The target is the damage-inducible protein DinB from Bacillaceae.

Target sequence: MHQRILLSSIFSQLEVANRSIIEMAILAEESDLNWSYLENKRSLGELLNHLSLLYRADYLIMEEASKDEMADYYLSHPFRRAENAGTELYKNFNALKEAFYSFSEAELMEEKISYWGTGYSRYEWLLEILGHIYHHRAQLHMYLELLGIRPRVLLFE

Starting binder: MRIDSGFSDEELQEMAEILAALIRRPGLSEEEYERLLRLYFAVAAAKDGQDAEEMVRFFSGARAARQ

All structures and effects on binding described here are inferred from computer predictions, not measured.

## Variant 1: M55F

The replacement modeled here is M55F, and it appears to leave binding about the same. In the binder's third helix, methionine and phenylalanine both rest against target Y90, so the ring adds no new partner. The parent sequence, meaning the best design so far, stays.

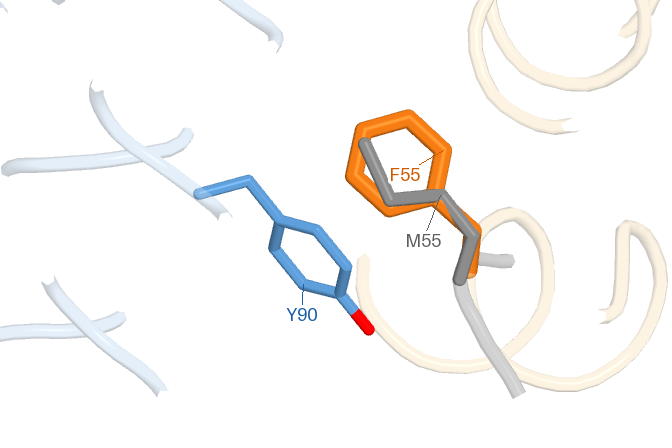
M55F beside target Y90, with the old side chain gray, the new one orange and target residues blue. Each close-up shows one of several predicted models, with close polar atoms joined by dashes; the discussion ignores those that don't recur across predictions.

## Variant 2: E17L

With E17L, in the first helix, the binder is predicted to hold about as tightly as before and is not updated. Leucine gives up a salt bridge to target R81 but also removes a negative charge near target E83. These effects may cancel.

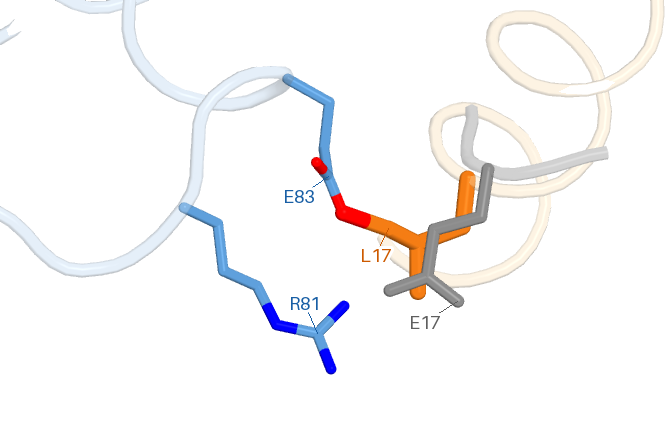
E17L with target R81 and E83.

## Variant 3: F59Q

For F59Q, the predicted call is much stronger binding. In the third helix, F59 lies against target N18, R19, I22 and Y90, whereas glutamine finds no lasting partner. The binder shifts, and its Q13 gains hydrogen bonds to target N84 and the E83 backbone. The ring may have been holding the binder in a less favorable position. This variant becomes the parent sequence.

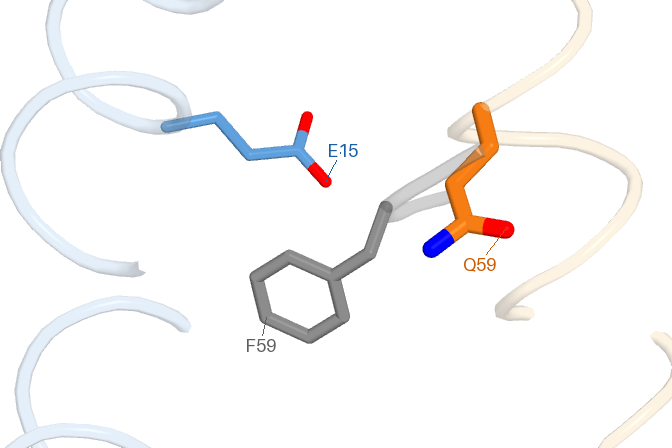
F59Q near target E15, with the old binder overlaid on the new pose.

## Variant 4: Q13N+K47R+E54A

Modeling Q13N+K47R+E54A suggests greatly impaired binding, so it is dropped. The binder sits differently. Its shorter N13 loses glutamine's hydrogen bonds to target E83, N84 and T87, while R47 only grazes T87, where lysine rested. Binder A54 just brushes target E15. No single replacement can be blamed.

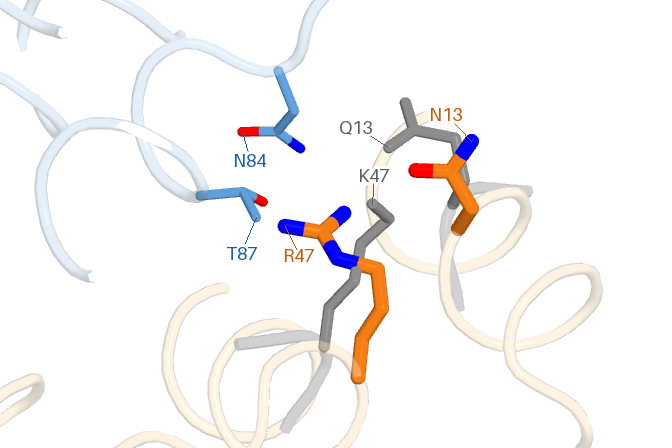
Q13N and K47R near target N84 and T87, with the old binder overlaid on the new pose.

## Variant 5: R24K+Y33H+L37V

R24K+Y33H+L37V is expected to bind far more loosely and is discarded. In the parent sequence, R24 hydrogen-bonds to the backbone of target I26, while Y33 hydrogen-bonds to target E23 and L37 leans on it. The shorter replacements may fall short of these partners, but the variant cannot be placed reliably.

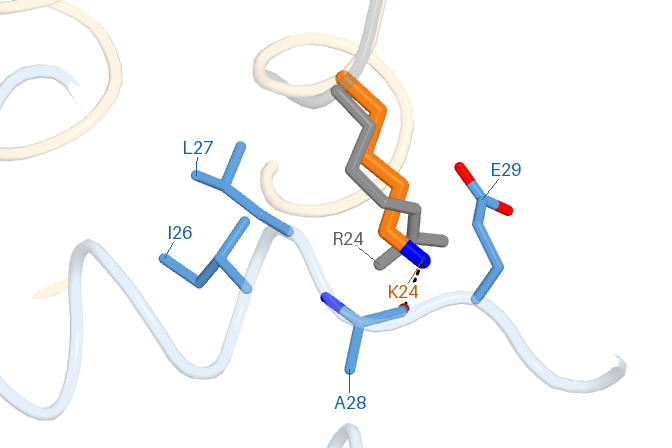
R24K with target I26, L27, A28 and E29.

## Variant 6: L37H+D48E+Q67W

The prediction for L37H+D48E+Q67W is sharply reduced binding, and the parent sequence stands. Binder D48 lies against target Y90 and K91 and hydrogen-bonds to N94, a fit that longer glutamate might upset. L37 also loses its aliphatic side chain, while terminal Q67 has no stable contact to lose. The variant's placement is uncertain.

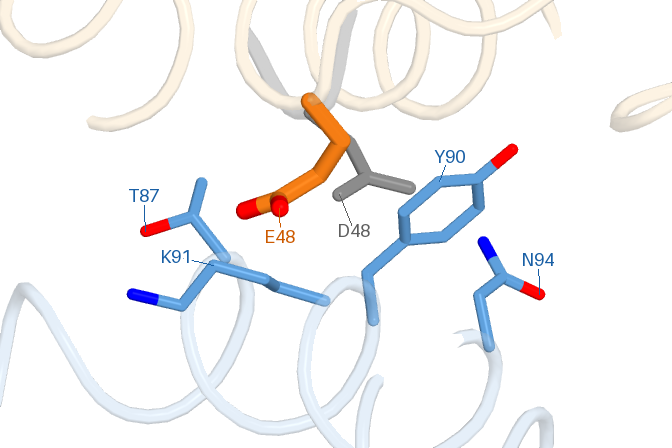
D48E with target T87, Y90, K91 and N94, the variant overlaid on the earlier pose.

## Variant 7: S29Y

In the model, S29Y appears to weaken binding greatly and is not kept. This loop serine only skims target R152, so its contacts do not explain why no dependable pose emerges. Tyrosine might disturb the loop, where binder L28 and E30 both hold R152.

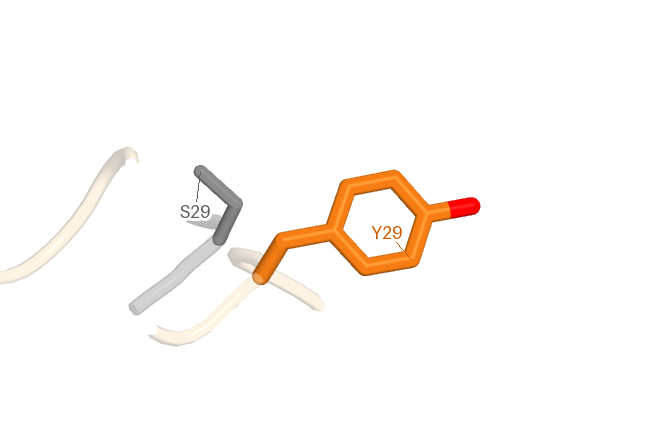
S29Y, with no target residue close enough to draw.

## Variant 8: Q50L

With Q50L, predicted binding is far looser, so glutamine stays. Q50, at the end of the second helix, has no persistent partner. Leucine meets target T87, Y90 and K91, but in a different pose. The hydrophobic side chain may draw the binder into a poorer overall arrangement.

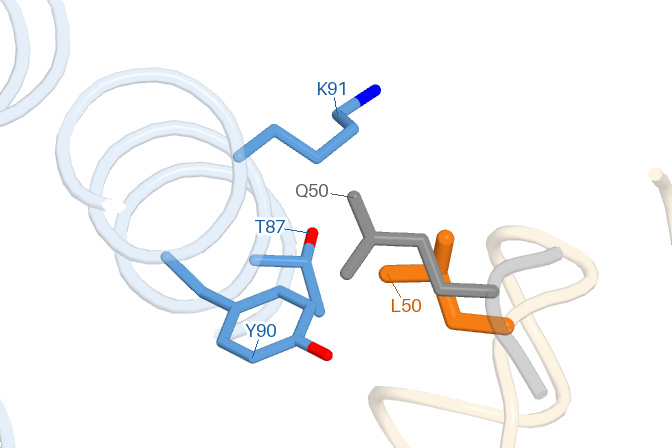
Q50L with target T87, Y90 and K91, the old binder overlaid on the new pose.

## Variant 9: M55F

For M55F on the current parent sequence, the predicted call is little change, and it is not adopted. Methionine now just brushes target N94, while phenylalanine reaches A95 and E98 as the binder shifts. The added contact brings no evident benefit.

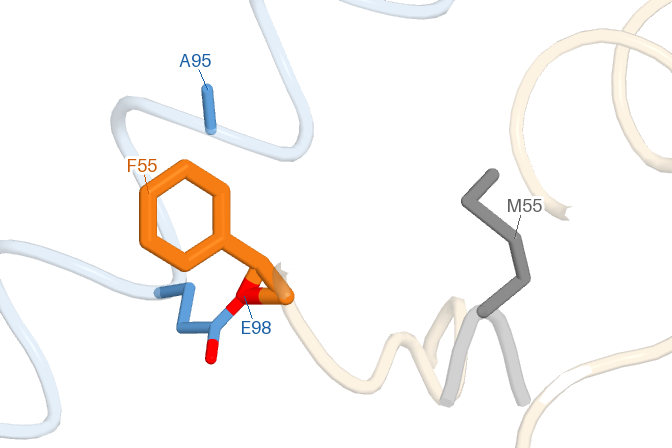
M55F with target A95 and E98, the old binder overlaid on the new pose.

## Variant 10: K47R

Modeled alone, K47R appears to impair binding and is set aside. Arginine keeps this second-helix position against target T87 and adds a hydrogen bond. However, binder Q13 loses its hydrogen bonds to T87 and the E83 backbone, suggesting that the bulkier group competes for the same patch.

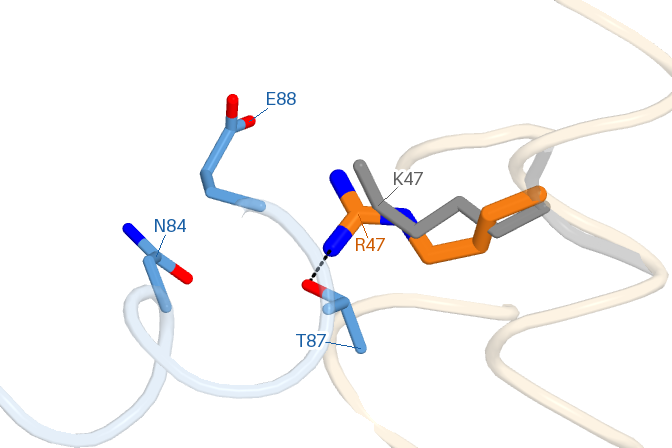
K47R with target N84, T87 and E88.

## Variant 11: A44T+K47R+Q50L

A44T+K47R+Q50L is predicted to bind much more loosely and goes no further. In an altered pose, T44 lacks alanine's contact with target Y90, R47 hydrogen-bonds to the target's E83 backbone, and L50 meets T87, Y90 and K91. K47R and Q50L are each unfavorable alone, so threonine's share is unknown.

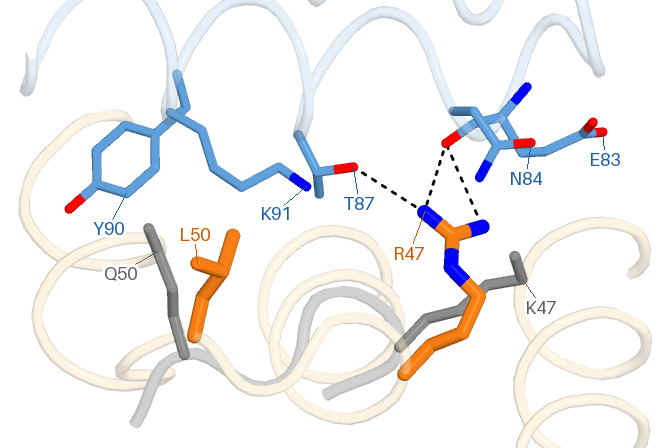
K47R and Q50L with target E83, N84, T87, Y90 and K91, the old binder overlaid on the new pose.

## Variant 12: L28V+E30L+D48H

The computed outcome for L28V+E30L+D48H is far weaker binding, and it is dropped. Leucine cannot form E30's salt bridge to target R152, which the binder's L28 backbone also holds. Histidine removes D48's negative charge beside target K91. Either loss could matter, but the pose is too uncertain to tell.

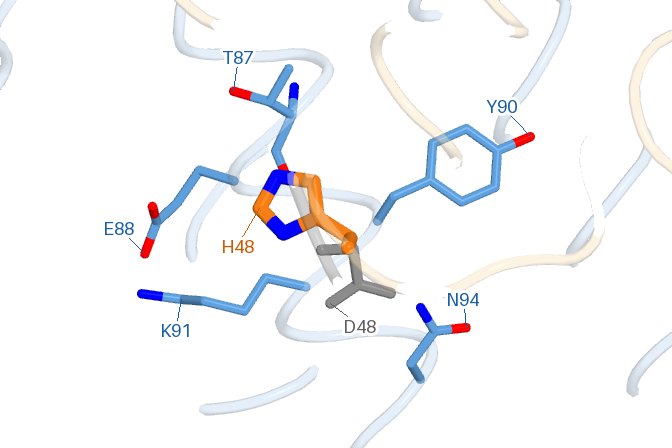
D48H with target T87, E88, Y90, K91 and N94.

## Variant 13: K47R+M55F+F58Y

Here the model has K47R+M55F+F58Y, which appears to impair binding severely and is not retained. The binder shifts, and neither third-helix ring settles on the target. R47 only grazes target N84 and T87, and binder Q13 loses the same hydrogen bonds as with K47R alone, which may explain part of the decline.

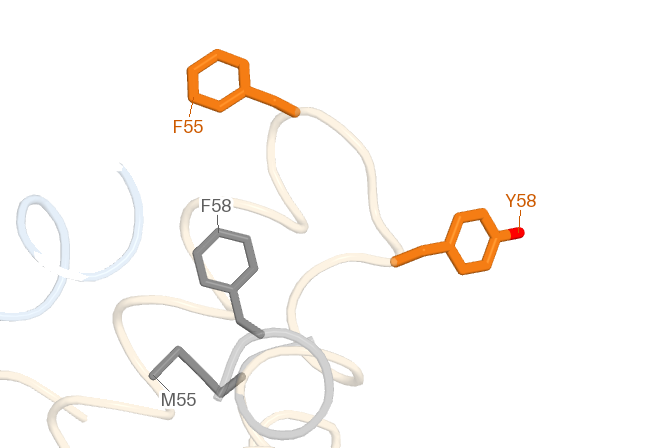
F58Y and M55F, with the old binder overlaid on the new pose and no target residue close enough to draw.

## Variant 14: Y40F+A44L+R66I

With Y40F+A44L+R66I, binding is expected to be much looser, so the parent sequence remains. Binder Y40 rests on target I22 and I26 and hydrogen-bonds to the T87 backbone. Phenylalanine lacks its hydroxyl, and leucine at 44 may crowd target Y90. Binder R66 has no lasting partner. Without a trustworthy pose, these explanations remain tentative.

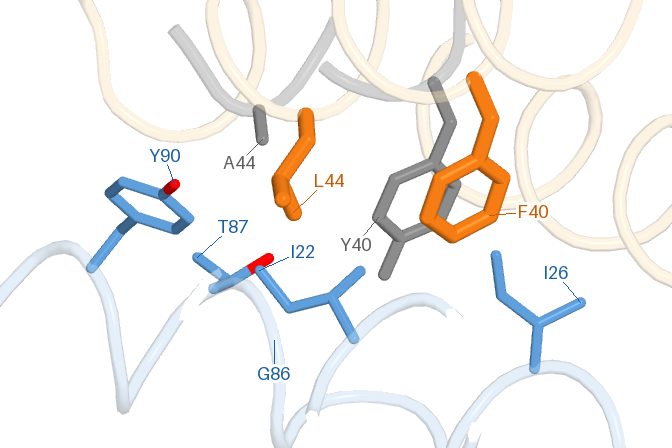
Y40F and A44L with target I22, I26, G86, T87 and Y90.

## Variant 15: E17L+Y40L+K47V

For E17L+Y40L+K47V, the predicted call is greatly reduced binding, and it is discarded. The binder loses Y40's ring and hydroxyl, and valine may be too short to reach target T87 as K47 does. E17L, neutral in the starting binder, is a less likely cause, though no reliable placement is found.

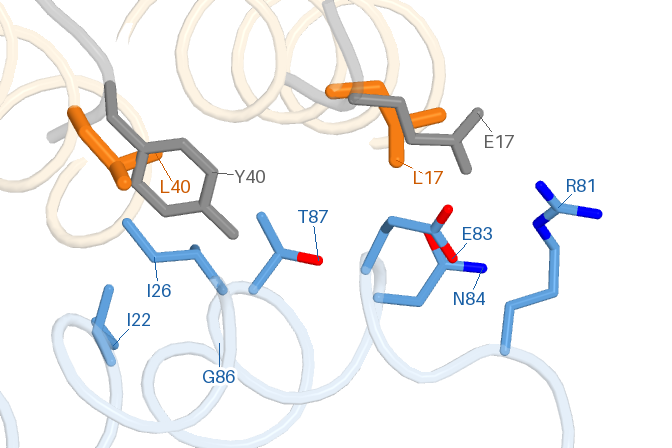
Y40L and E17L with target I22, I26, R81, E83, N84, G86 and T87.

## Variant 16: Y33Q+Y40M+F58E

When modeled, Y33Q+Y40M+F58E appears to bind far more weakly and is not carried forward. Flexible side chains replace the tyrosines that hydrogen-bond to target E23 and T87, while binder F58 has no stable target contact to lose. The pose is unresolved, so the effects cannot be separated.

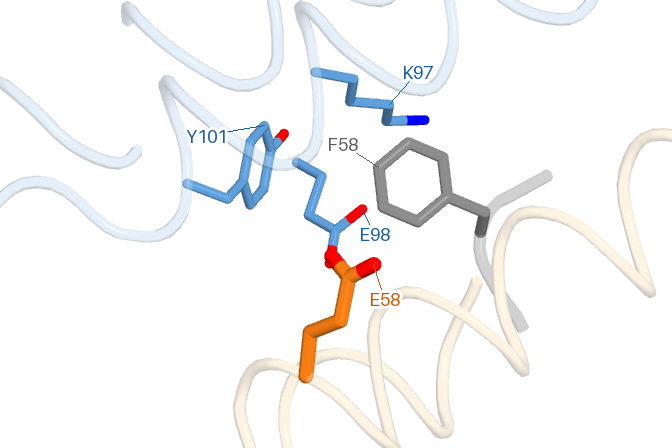
F58E with target K97, E98 and Y101, the variant overlaid on the earlier pose.

## Variant 17: Q13N+E17R+E54A

Q13N+E17R+E54A is predicted to bind more tightly and becomes the parent sequence. Arginine turns a like-charge pairing with target E83 into a salt bridge, despite lying near positive R81. Binder N13 only brushes target N84, A54 meets K91, and Y40 and A44 gain contact with T87.

Variant 4 shares Q13N and E54A but has K47R in place of E17R. Charge reversal is therefore a plausible contributor, although it is never tested alone.

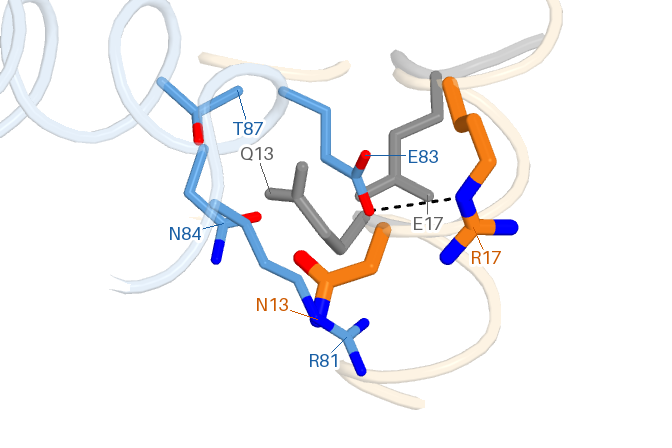
E17R and Q13N with target R81, E83, N84 and T87.

## What the predictions favor

The best design carries Q13N+E17R+E54A+F59Q and is predicted to bind far better than the start, with a confidently modeled interface.

Final binder: MRIDSGFSDEELNEMARILAALIRRPGLSEEEYERLLRLYFAVAAAKDGQDAEAMVRFQSGARAARQ

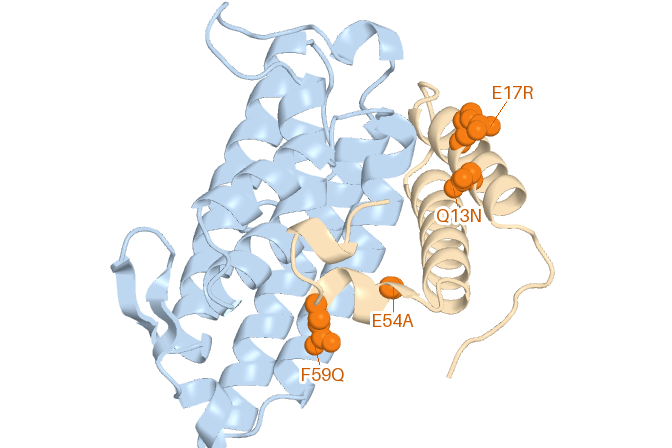
The final complex, with the target pale blue, the binder pale orange and side chains changed from the start as orange spheres.

The predictions favor keeping the binder's second helix intact: tyrosines at 33 and 40 for packing and hydrogen bonds, hydrophobic L37 and F41 against target E23 and I22, and small A44 against Y90. Charged and polar partners flank this core, with binder R24 at the target's I26 backbone, E30 at R152, and D48 at K91 and N94. Support for these choices comes from modeled contacts and combined replacements, not isolated tests.

At binder position 59, glutamine is strongly favored over phenylalanine. In the final model, the third helix and tail reach further target residues, with F58 against Y55 and Y59 and R66 paired with D72. A positive side chain at binder position 17 appears to suit target E83, and Q13's hydrogen bonds are dispensable in that combination.

The predictions argue against tyrosine at binder position 29, arginine at 47 and leucine at 50, and show no gain from phenylalanine at 55. They favor side chains that preserve the overall fit over ones that merely add a local contact.